Researcher: The target is the regulator of nucleoside diphosphate kinase from Betaproteobacteria.

Target sequence: MTDQDIRLITELDAARIRELGHRLPGRGESVGALAGLIDMVEQEAEIVPGAGIDPDVVTVNSTVSFRDEVTRSVHRVTVVYPHEMSVGKRRISVVSPVGRALLGSRAGGLAAVELPDGTHRMIRLLEIHYQPEAAGHFTR

Starting nanobody, numbered sequentially like the target: DVQLQESGGGLVQAGGSLRLSCAASGSFLLIQIMGWWRQAPGKEREFVARINFYGRTDLADSVKGRFTISIDSAENTLALQMNRLKPEDTAVYYCFAVALGQYWGQGTQVTVSS

Predicted complex (target, then binder):
Amino acid sequence: MTDQDIRLITELDAARIRELGHRLPGRGESVGALAGLIDMVEQEAEIVPGAGIDPDVVTVNSTVSFRDEVTRSVHRVTVVYPHEMSVGKRRISVVSPVGRALLGSRAGGLAAVELPDGTHRMIRLLEIHYQPEAAGHFTR
Amino acid sequence: DVQLQESGGGLVQAGGSLRLSCAASGSFLLIQIMGWWRQAPGKEREFVARINFYGRTDLADSVKGRFTISIDSAENTLALQMNRLKPEDTAVYYCFAVALGQYWGQGTQVTVSS
Repeated sequence: MTDQDIRLITELDAARIRELGHRLPGRGESVGALAGLIDMVEQEAEIVPGAGIDPDVVTVNSTVSFRDEVTRSVHRVTVVYPHEMSVGKRRISVVSPVGRALLGSRAGGLAAVELPDGTHRMIRLLEIHYQPEAAGHFTR
Repeated sequence: DVQLQESGGGLVQAGGSLRLSCAASGSFLLIQIMGWWRQAPGKEREFVARINFYGRTDLADSVKGRFTISIDSAENTLALQMNRLKPEDTAVYYCFAVALGQYWGQGTQVTVSS
């Protein structure tokens, strides 16, 4: 990661992501995406209080728009924890390829999406439509 | 939206191999699960294999060791490599995906002759 890719993660999101690792230890390849997310939180991210996070940073339960830099398509999604995922409600899990790429990223920035075959595809975070912390929703 | 198009079905002798492909168009990056189901004449549709973009692949017990599921992200395709085919593998094979909704392909026929 370059210095421009340093992620900002709230204390609550960090705690919840660590808890996912303890509840879903699994074996083999099924834990690889979650392990990568936990490693980022523990070893790469800057952990900040929810009240102190900039409103232009993606947190869990934020609603954002991003652009696929290959197809130029624009998508609006809410990044959620796995137990909150619901088909048809524009929710993607934080452990999904796009969810992992978005978490802790800043509006206007590029993020690399790691796909299951190990390739990467670039997306651009365009806008954060709702960030729980900016709305005063610190326990979402 | 995701649109799914299967290909690669056909007639093959028992013991042979086929490779099914499923081209995904539209919102490929938003796909969180892709997989294959099959339906033989007079039977219910049954699970074959899936890849979970959370890091897990699952195969039905009846195909473990014979079938392999994979994604080619450069081509936006899901593949099912089917080896050591048996007559009981004869079915219409359907690609499915979960993204912001649930999506199904039209199906491709696989026929395994004795």

Modeller: All the structures and binding outcomes we discuss are computed, and none is measured.

Researcher: What does the first step, L29P with Y54D in the nanobody, do?

Modeller: It is predicted to be damaging. Leu29 in CDR1 rests against target Asp68, Leu115 and Arg121, and Tyr54 in CDR2 against target Val95 and Ser96. The variant has no reliable placement. Both mutations remove nonpolar surface, so either could be responsible. We keep the starting design.

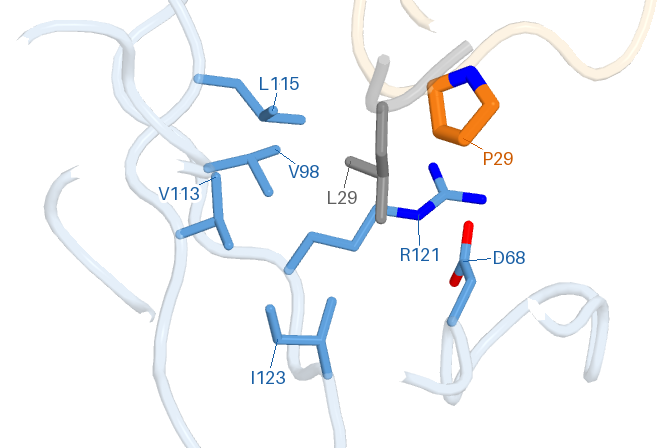
L29P near target Asp68, Leu115 and Arg121, with the old side chain gray, the new one orange and target residues blue. Each close-up shows one of several predicted models, with close polar atoms joined by dashes; the text counts only contacts that most of the models share.

Researcher: What about F53Y with D58T, both in CDR2?

Modeller: That pair comes out behind in the prediction. Phe53 lies against target Pro97 and Pro116, while Asp58 has no consistent partner. A hydroxyl might suit those nonpolar rings poorly, but with two mutations and an uncertain pose, the cause stays open.

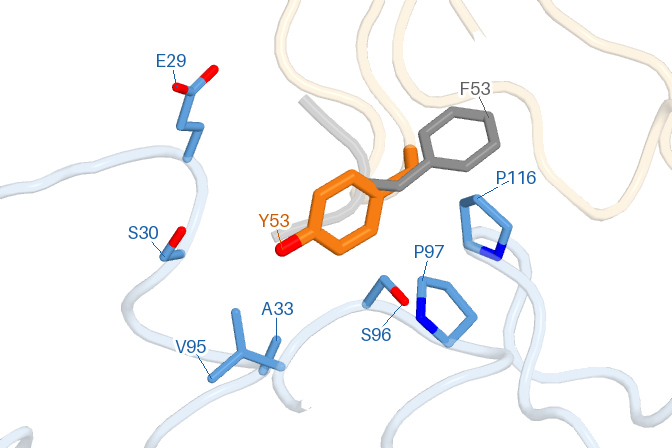
F53Y near target Pro97 and Pro116.

Researcher: And L29Y with Q102T?

Modeller: These are predicted to be tolerated, with no real gain, and are not kept. Tyr29 trades target Leu115 for Phe66 and Val98, stays against Arg121 and hydrogen-bonds to Asp68. Position 102 in CDR3 only grazes target Val87 either way. The nanobody shifts and its Phe53 leaves both target prolines, so gains and losses may cancel.

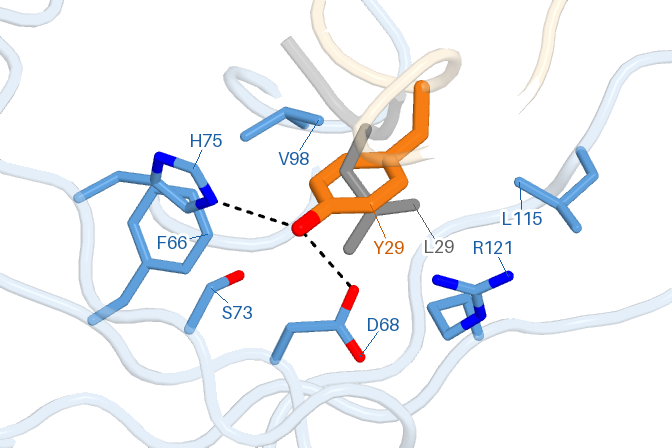
L29Y among target Phe66, Asp68, Val98 and Arg121.

Researcher: How does Q32W with F53I fare?

Modeller: It falls far behind in the prediction, with no convincing pose. Gln32 in CDR1 touches target Met85, Ile92 and Ser96 and hydrogen-bonds to the Ser93 backbone. Tryptophan may crowd that spot, or isoleucine may cover the target prolines less well than Phe53 does.

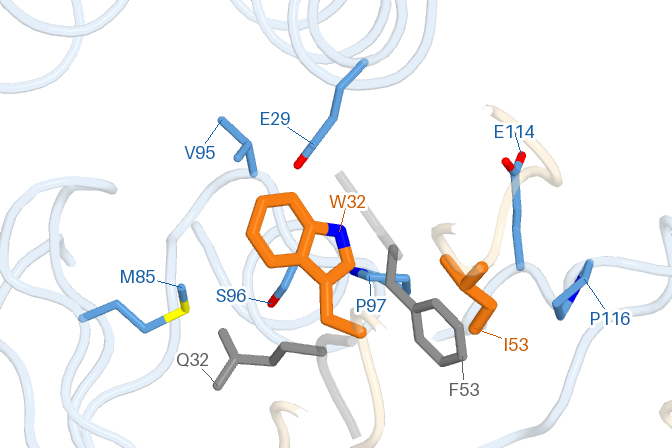
Q32W and F53I near target Met85, Ser96, Pro97 and Pro116.

Researcher: What happens with Q32I alone?

Modeller: It is predicted to be advantageous and becomes the current lead. Ile32 gives up the hydrogen bond and, of glutamine's partners, retains only target Met85, while the nanobody's Leu30 gains target Val98. I infer that a compact nonpolar side chain helps the loop settle, which matters more than that bond.

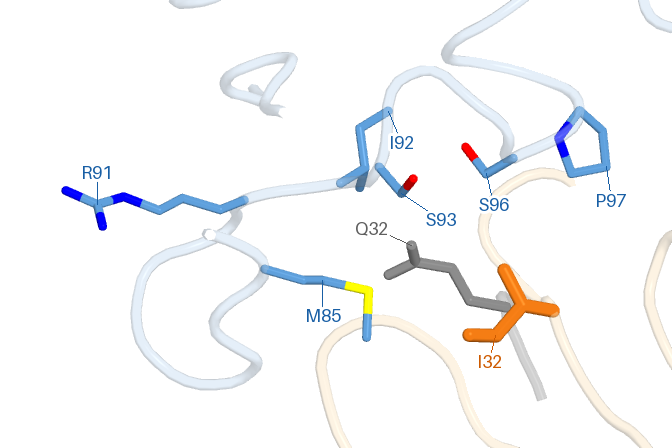
Q32I near target Met85, Ile92 and Ser96.

Researcher: And L29F with L30I in CDR1?

Modeller: The prediction puts them far behind. In the current lead, Leu29 meets target Asp68, Leu115 and Arg121, and Leu30 nestles among target Phe66, His75, Val77, Ile92 and Val98. The variant cannot be placed with confidence. Both new residues are hydrophobic, so shape is the likelier problem.

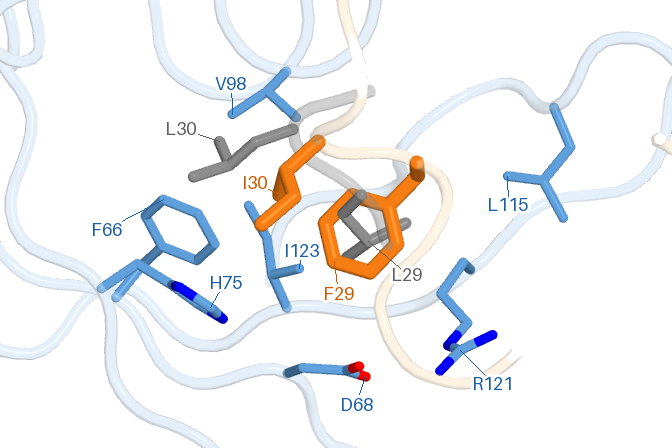
L29F and L30I near target Phe66, Asp68, His75 and Val98.

Researcher: What if L30I is paired with G101M?

Modeller: That is predicted to be very damaging too, and the pose is again unresolved. Gly101 in CDR3 merely brushes target Val87. The shared L30I is a suspect, since isoleucine branches nearer the backbone and may fit leucine's pocket badly. It never appears alone, though, and replacing a glycine could also disturb CDR3.

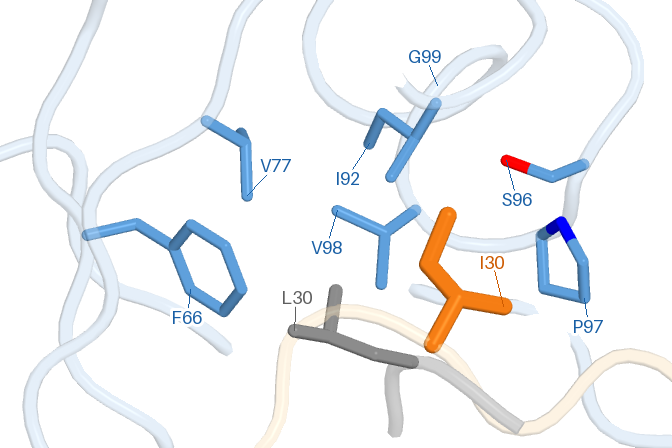
L30I laid onto the earlier design's pose, near target Phe66, Val77, Ile92 and Val98.

Researcher: How about F28Y with F53L?

Modeller: They come out far behind in the prediction, without a dependable pose. Phe28 in CDR1 hardly reaches target Leu115 and Arg121, whereas Phe53 now lies on target Val95, Ser96 and Pro97. Losing that ring is a plausible cause, but the two effects cannot be separated.

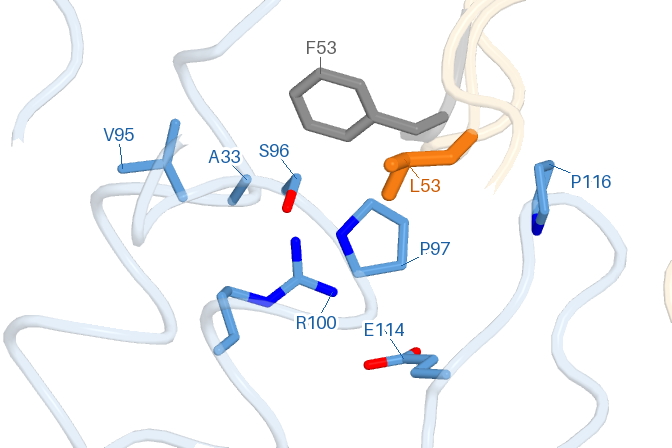
F53L laid onto the earlier design's pose, near target Val95, Ser96 and Pro97.

Researcher: What does F53W do by itself?

Modeller: It is predicted to be strongly damaging. Trp53 keeps target Val95 and Pro97 and swaps Ser96 for Ala33. That small exchange does not explain so large a drop.

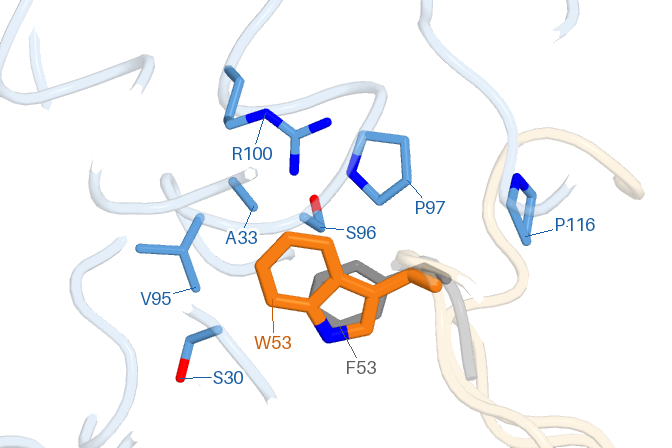
F53W near target Ala33, Val95 and Pro97.

Researcher: What about G26D with L29I, both in CDR1?

Modeller: This step comes out ahead in the prediction, and both mutations enter the current lead. Gly26 only skims target Ser73 and His75, but Asp26 sits against that serine and hydrogen-bonds to it through its own backbone. Ile29 keeps target Asp68 and Arg121 and exchanges Leu115 for Phe66, Val98 and Val113, while the nanobody's Leu30 loses Val98. Better filling of this nonpolar patch may help, though neither mutation can take sole credit.

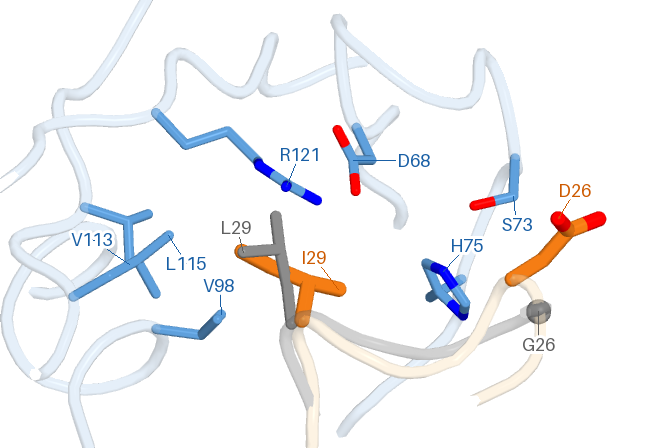
L29I and G26D near target Asp68, Ser73, His75, Val98 and Val113.

Researcher: And F53W on this new lead?

Modeller: Here it is predicted to be tolerated, with no benefit, so Phe53 stays. Trp53 holds target Pro97 but loses Val95 and Ser96. Target Glu29 also loses a salt bridge to the nanobody's Arg50 and a repulsive approach to its Asp58. Tryptophan's cost apparently depends on the rest of the design.

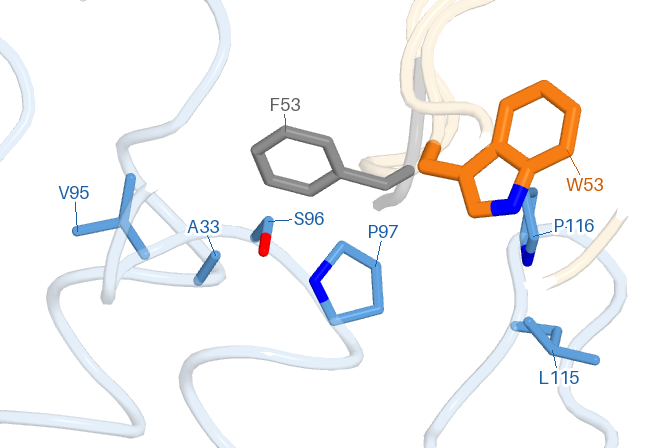
F53W near target Val95, Ser96 and Pro97.

Researcher: What if G55P accompanies F53W?

Modeller: The pair comes out level in the prediction and is not adopted. Trp53 lies against target Pro97 and Pro116, and Pro55 in CDR2 settles on Pro116, which glycine scarcely reaches. That may only compensate for leaving target Val95 and Ser96.

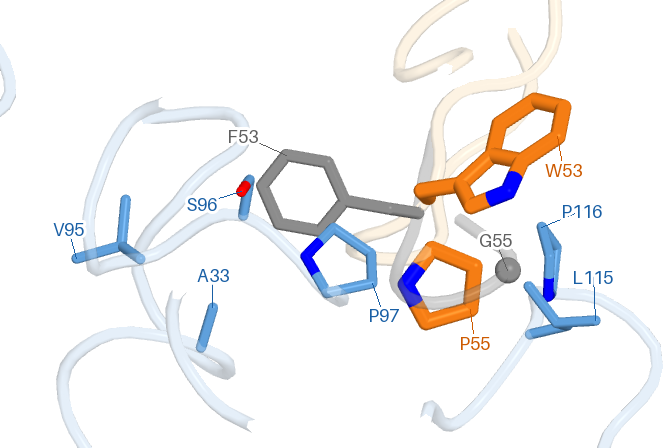
F53W and G55P near target Pro97 and Pro116.

Researcher: How does D26Q do?

Modeller: It is predicted to be damaging. Gln26 has no lasting partner, so the packing and backbone hydrogen bond with target Ser73 disappear, although the nanobody's Leu30 regains target Val98. The shorter, charged aspartate seems better at holding this part of CDR1 in place.

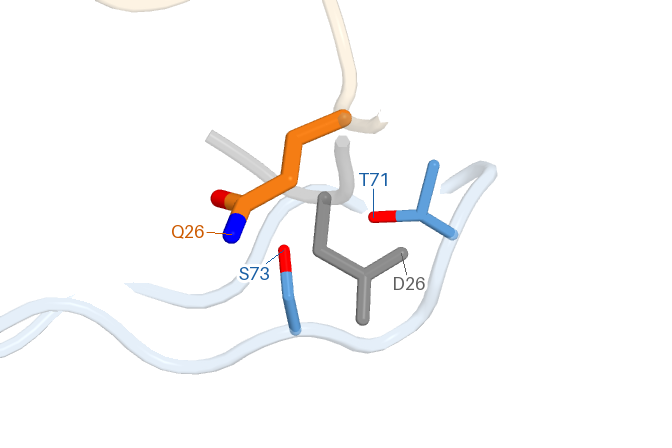
D26Q near target Thr71 and Ser73.

Researcher: And Y54T?

Modeller: A large setback is predicted. Tyr54 now lies on target Gly32 and Ala33 and hydrogen-bonds to target Arg100 and the backbones of Ala33 and Val95. Thr54 makes only glancing contact with target Ala33 and Pro116, and the nanobody's Arg50 loses its salt bridge. Threonine is probably too short to reach those partners.

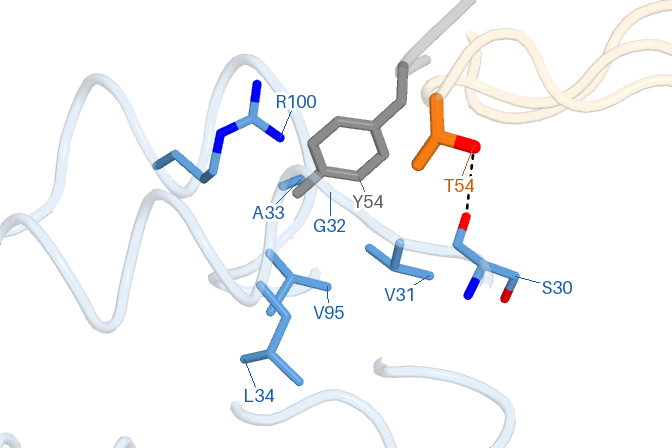
Y54T near target Gly32, Ala33, Val95 and Arg100.

Researcher: What about S27I with Y54E?

Modeller: Together they are predicted to be advantageous and form the current lead. Glu54 rests on target Gly32 and Ala33 and hydrogen-bonds to both backbones. A carboxylate suits the exposed amides at the start of a helix, which may be why the ring is dispensable. Ser27 in CDR1 grazes target His75, while Ile27 has no regular contact, but its share is not isolated. The nanobody's Asp26 moves its backbone bond from target Ser73 to His75, and its Arg50 and Asp58 both leave target Glu29.

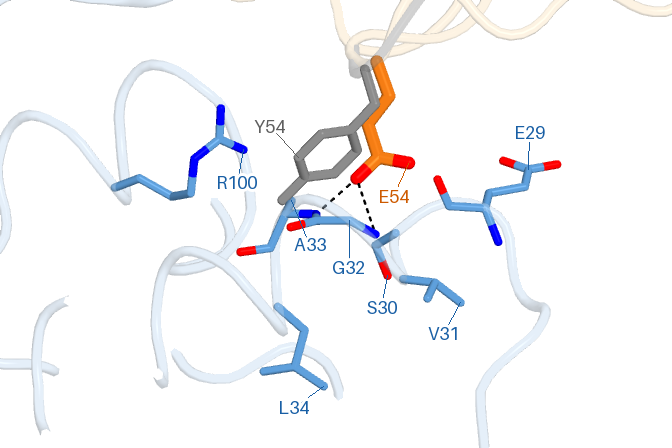
Y54E near target Ser30, Gly32 and Ala33.

Researcher: What does G55P do alone?

Modeller: It comes out ahead in the prediction and joins the current lead. Where glycine offers almost no contact, Pro55 presses against target Pro116, and it may stiffen CDR2 as well. The nanobody's Glu54 gains a hydrogen bond to the target Ser30 backbone, and its Ile29 reaches target Ile123. The earlier level result with Pro55 involved Trp53 and a different lead.

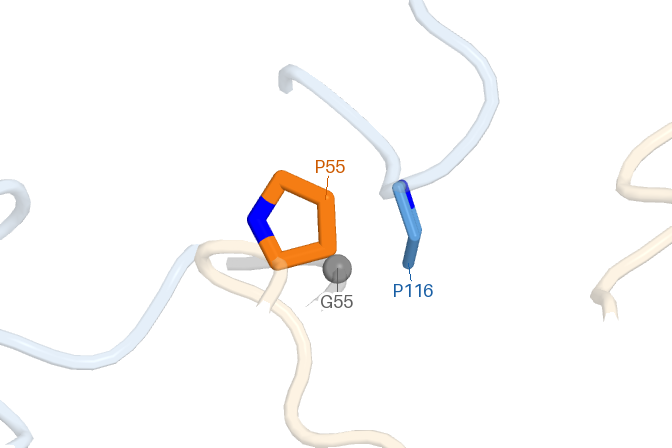
G55P beside target Pro116.

Researcher: And I29D with E54Y?

Modeller: That combination is predicted to be severely damaging, and no trustworthy pose emerges. Ile29 fills a largely nonpolar site of target Phe66, Val98, Val113 and Ile123, flanked by Asp68 and Arg121. Aspartate would bring a charge there, close to another acid. Tyrosine also removes the carboxylate that bonds to the target Ser30 and Gly32 backbones. Since Tyr54 serves in earlier leads, I suspect I29D more, though it is not isolated.

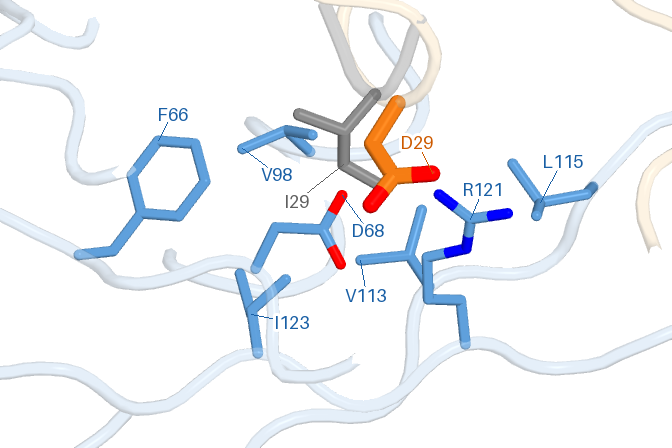
I29D laid onto the earlier design's pose, among target Phe66, Asp68, Val98 and Ile123.

Researcher: How does L30Q fare?

Modeller: It ends up far behind in the prediction. Leu30 lies against target Phe66 and His75. Gln30 stays on His75 and hydrogen-bonds to it but loses Phe66, and the nanobody's Asp26 loses its own bond to that histidine. New contacts from the nanobody's Ile32 to target Met85 and Leu100 to target Val77 do not compensate. This spot appears to need nonpolar packing.

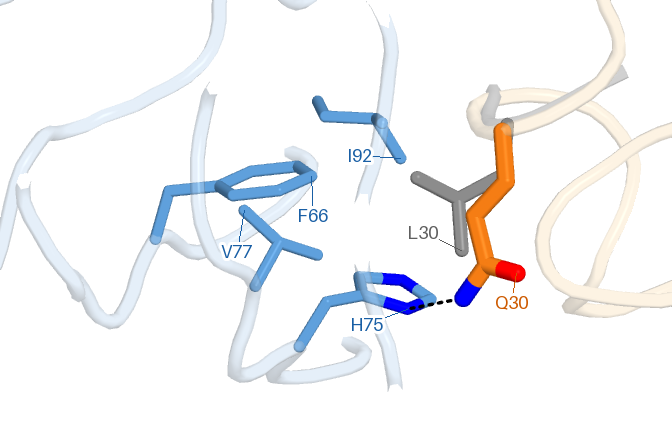
L30Q near target Phe66 and His75.

Researcher: Which design is best overall?

Modeller: The one carrying G26D, S27I, L29I, Q32I, Y54E and G55P. It comes out far ahead of the start in the prediction, with a confidently modelled interface.

Final sequence: DVQLQESGGGLVQAGGSLRLSCAASDIFILIIIMGWWRQAPGKEREFVARINFEPRTDLADSVKGRFTISIDSAENTLALQMNRLKPEDTAVYYCFAVALGQYWGQGTQVTVSS

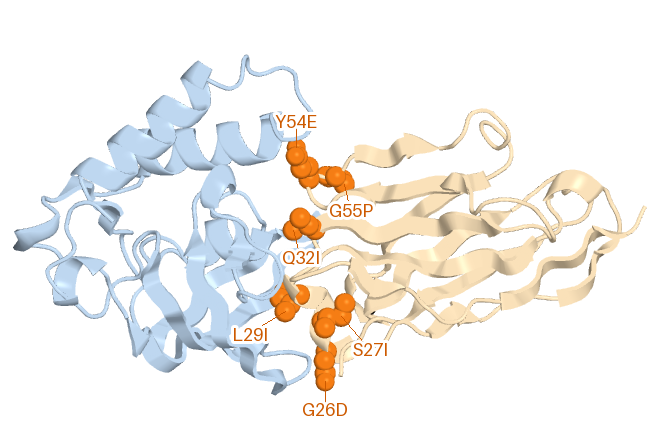
The whole final complex, with the target pale blue, the nanobody pale orange and side chains that differ from the start as orange spheres.

Researcher: So what does this target want from a binder?

Modeller: In CDR1, the predictions favor a hydrophobic pair, with Ile29 in the site around target Phe66, Val98, Val113 and Ile123, and Leu30 against target Phe66 and His75. They also prefer a compact nonpolar residue at 32, finally beside target Ser96, and aspartate at 26, by target Ser73 and His75.

In CDR2, they favor Phe53 and Pro55 against the target's Pro97 and Pro116 patch, and a long hydrogen-bonding side chain at 54, such as glutamate, that reaches the target backbone around Ser30 to Ala33. Unmutated residues contribute too. Framework Ser73 and Asn76 supply hydrogen bonds at target Asp117 and Arg121, and Leu100 in CDR3 rests on target Arg90.

The predictions argue against glutamine at 26 or 30 and threonine at 54, while tryptophan at 53 is neutral at best. Proline or aspartate at 29, isoleucine at 30, tryptophan at 32 and aliphatic residues at 53 also look risky, though that evidence comes only from paired mutations.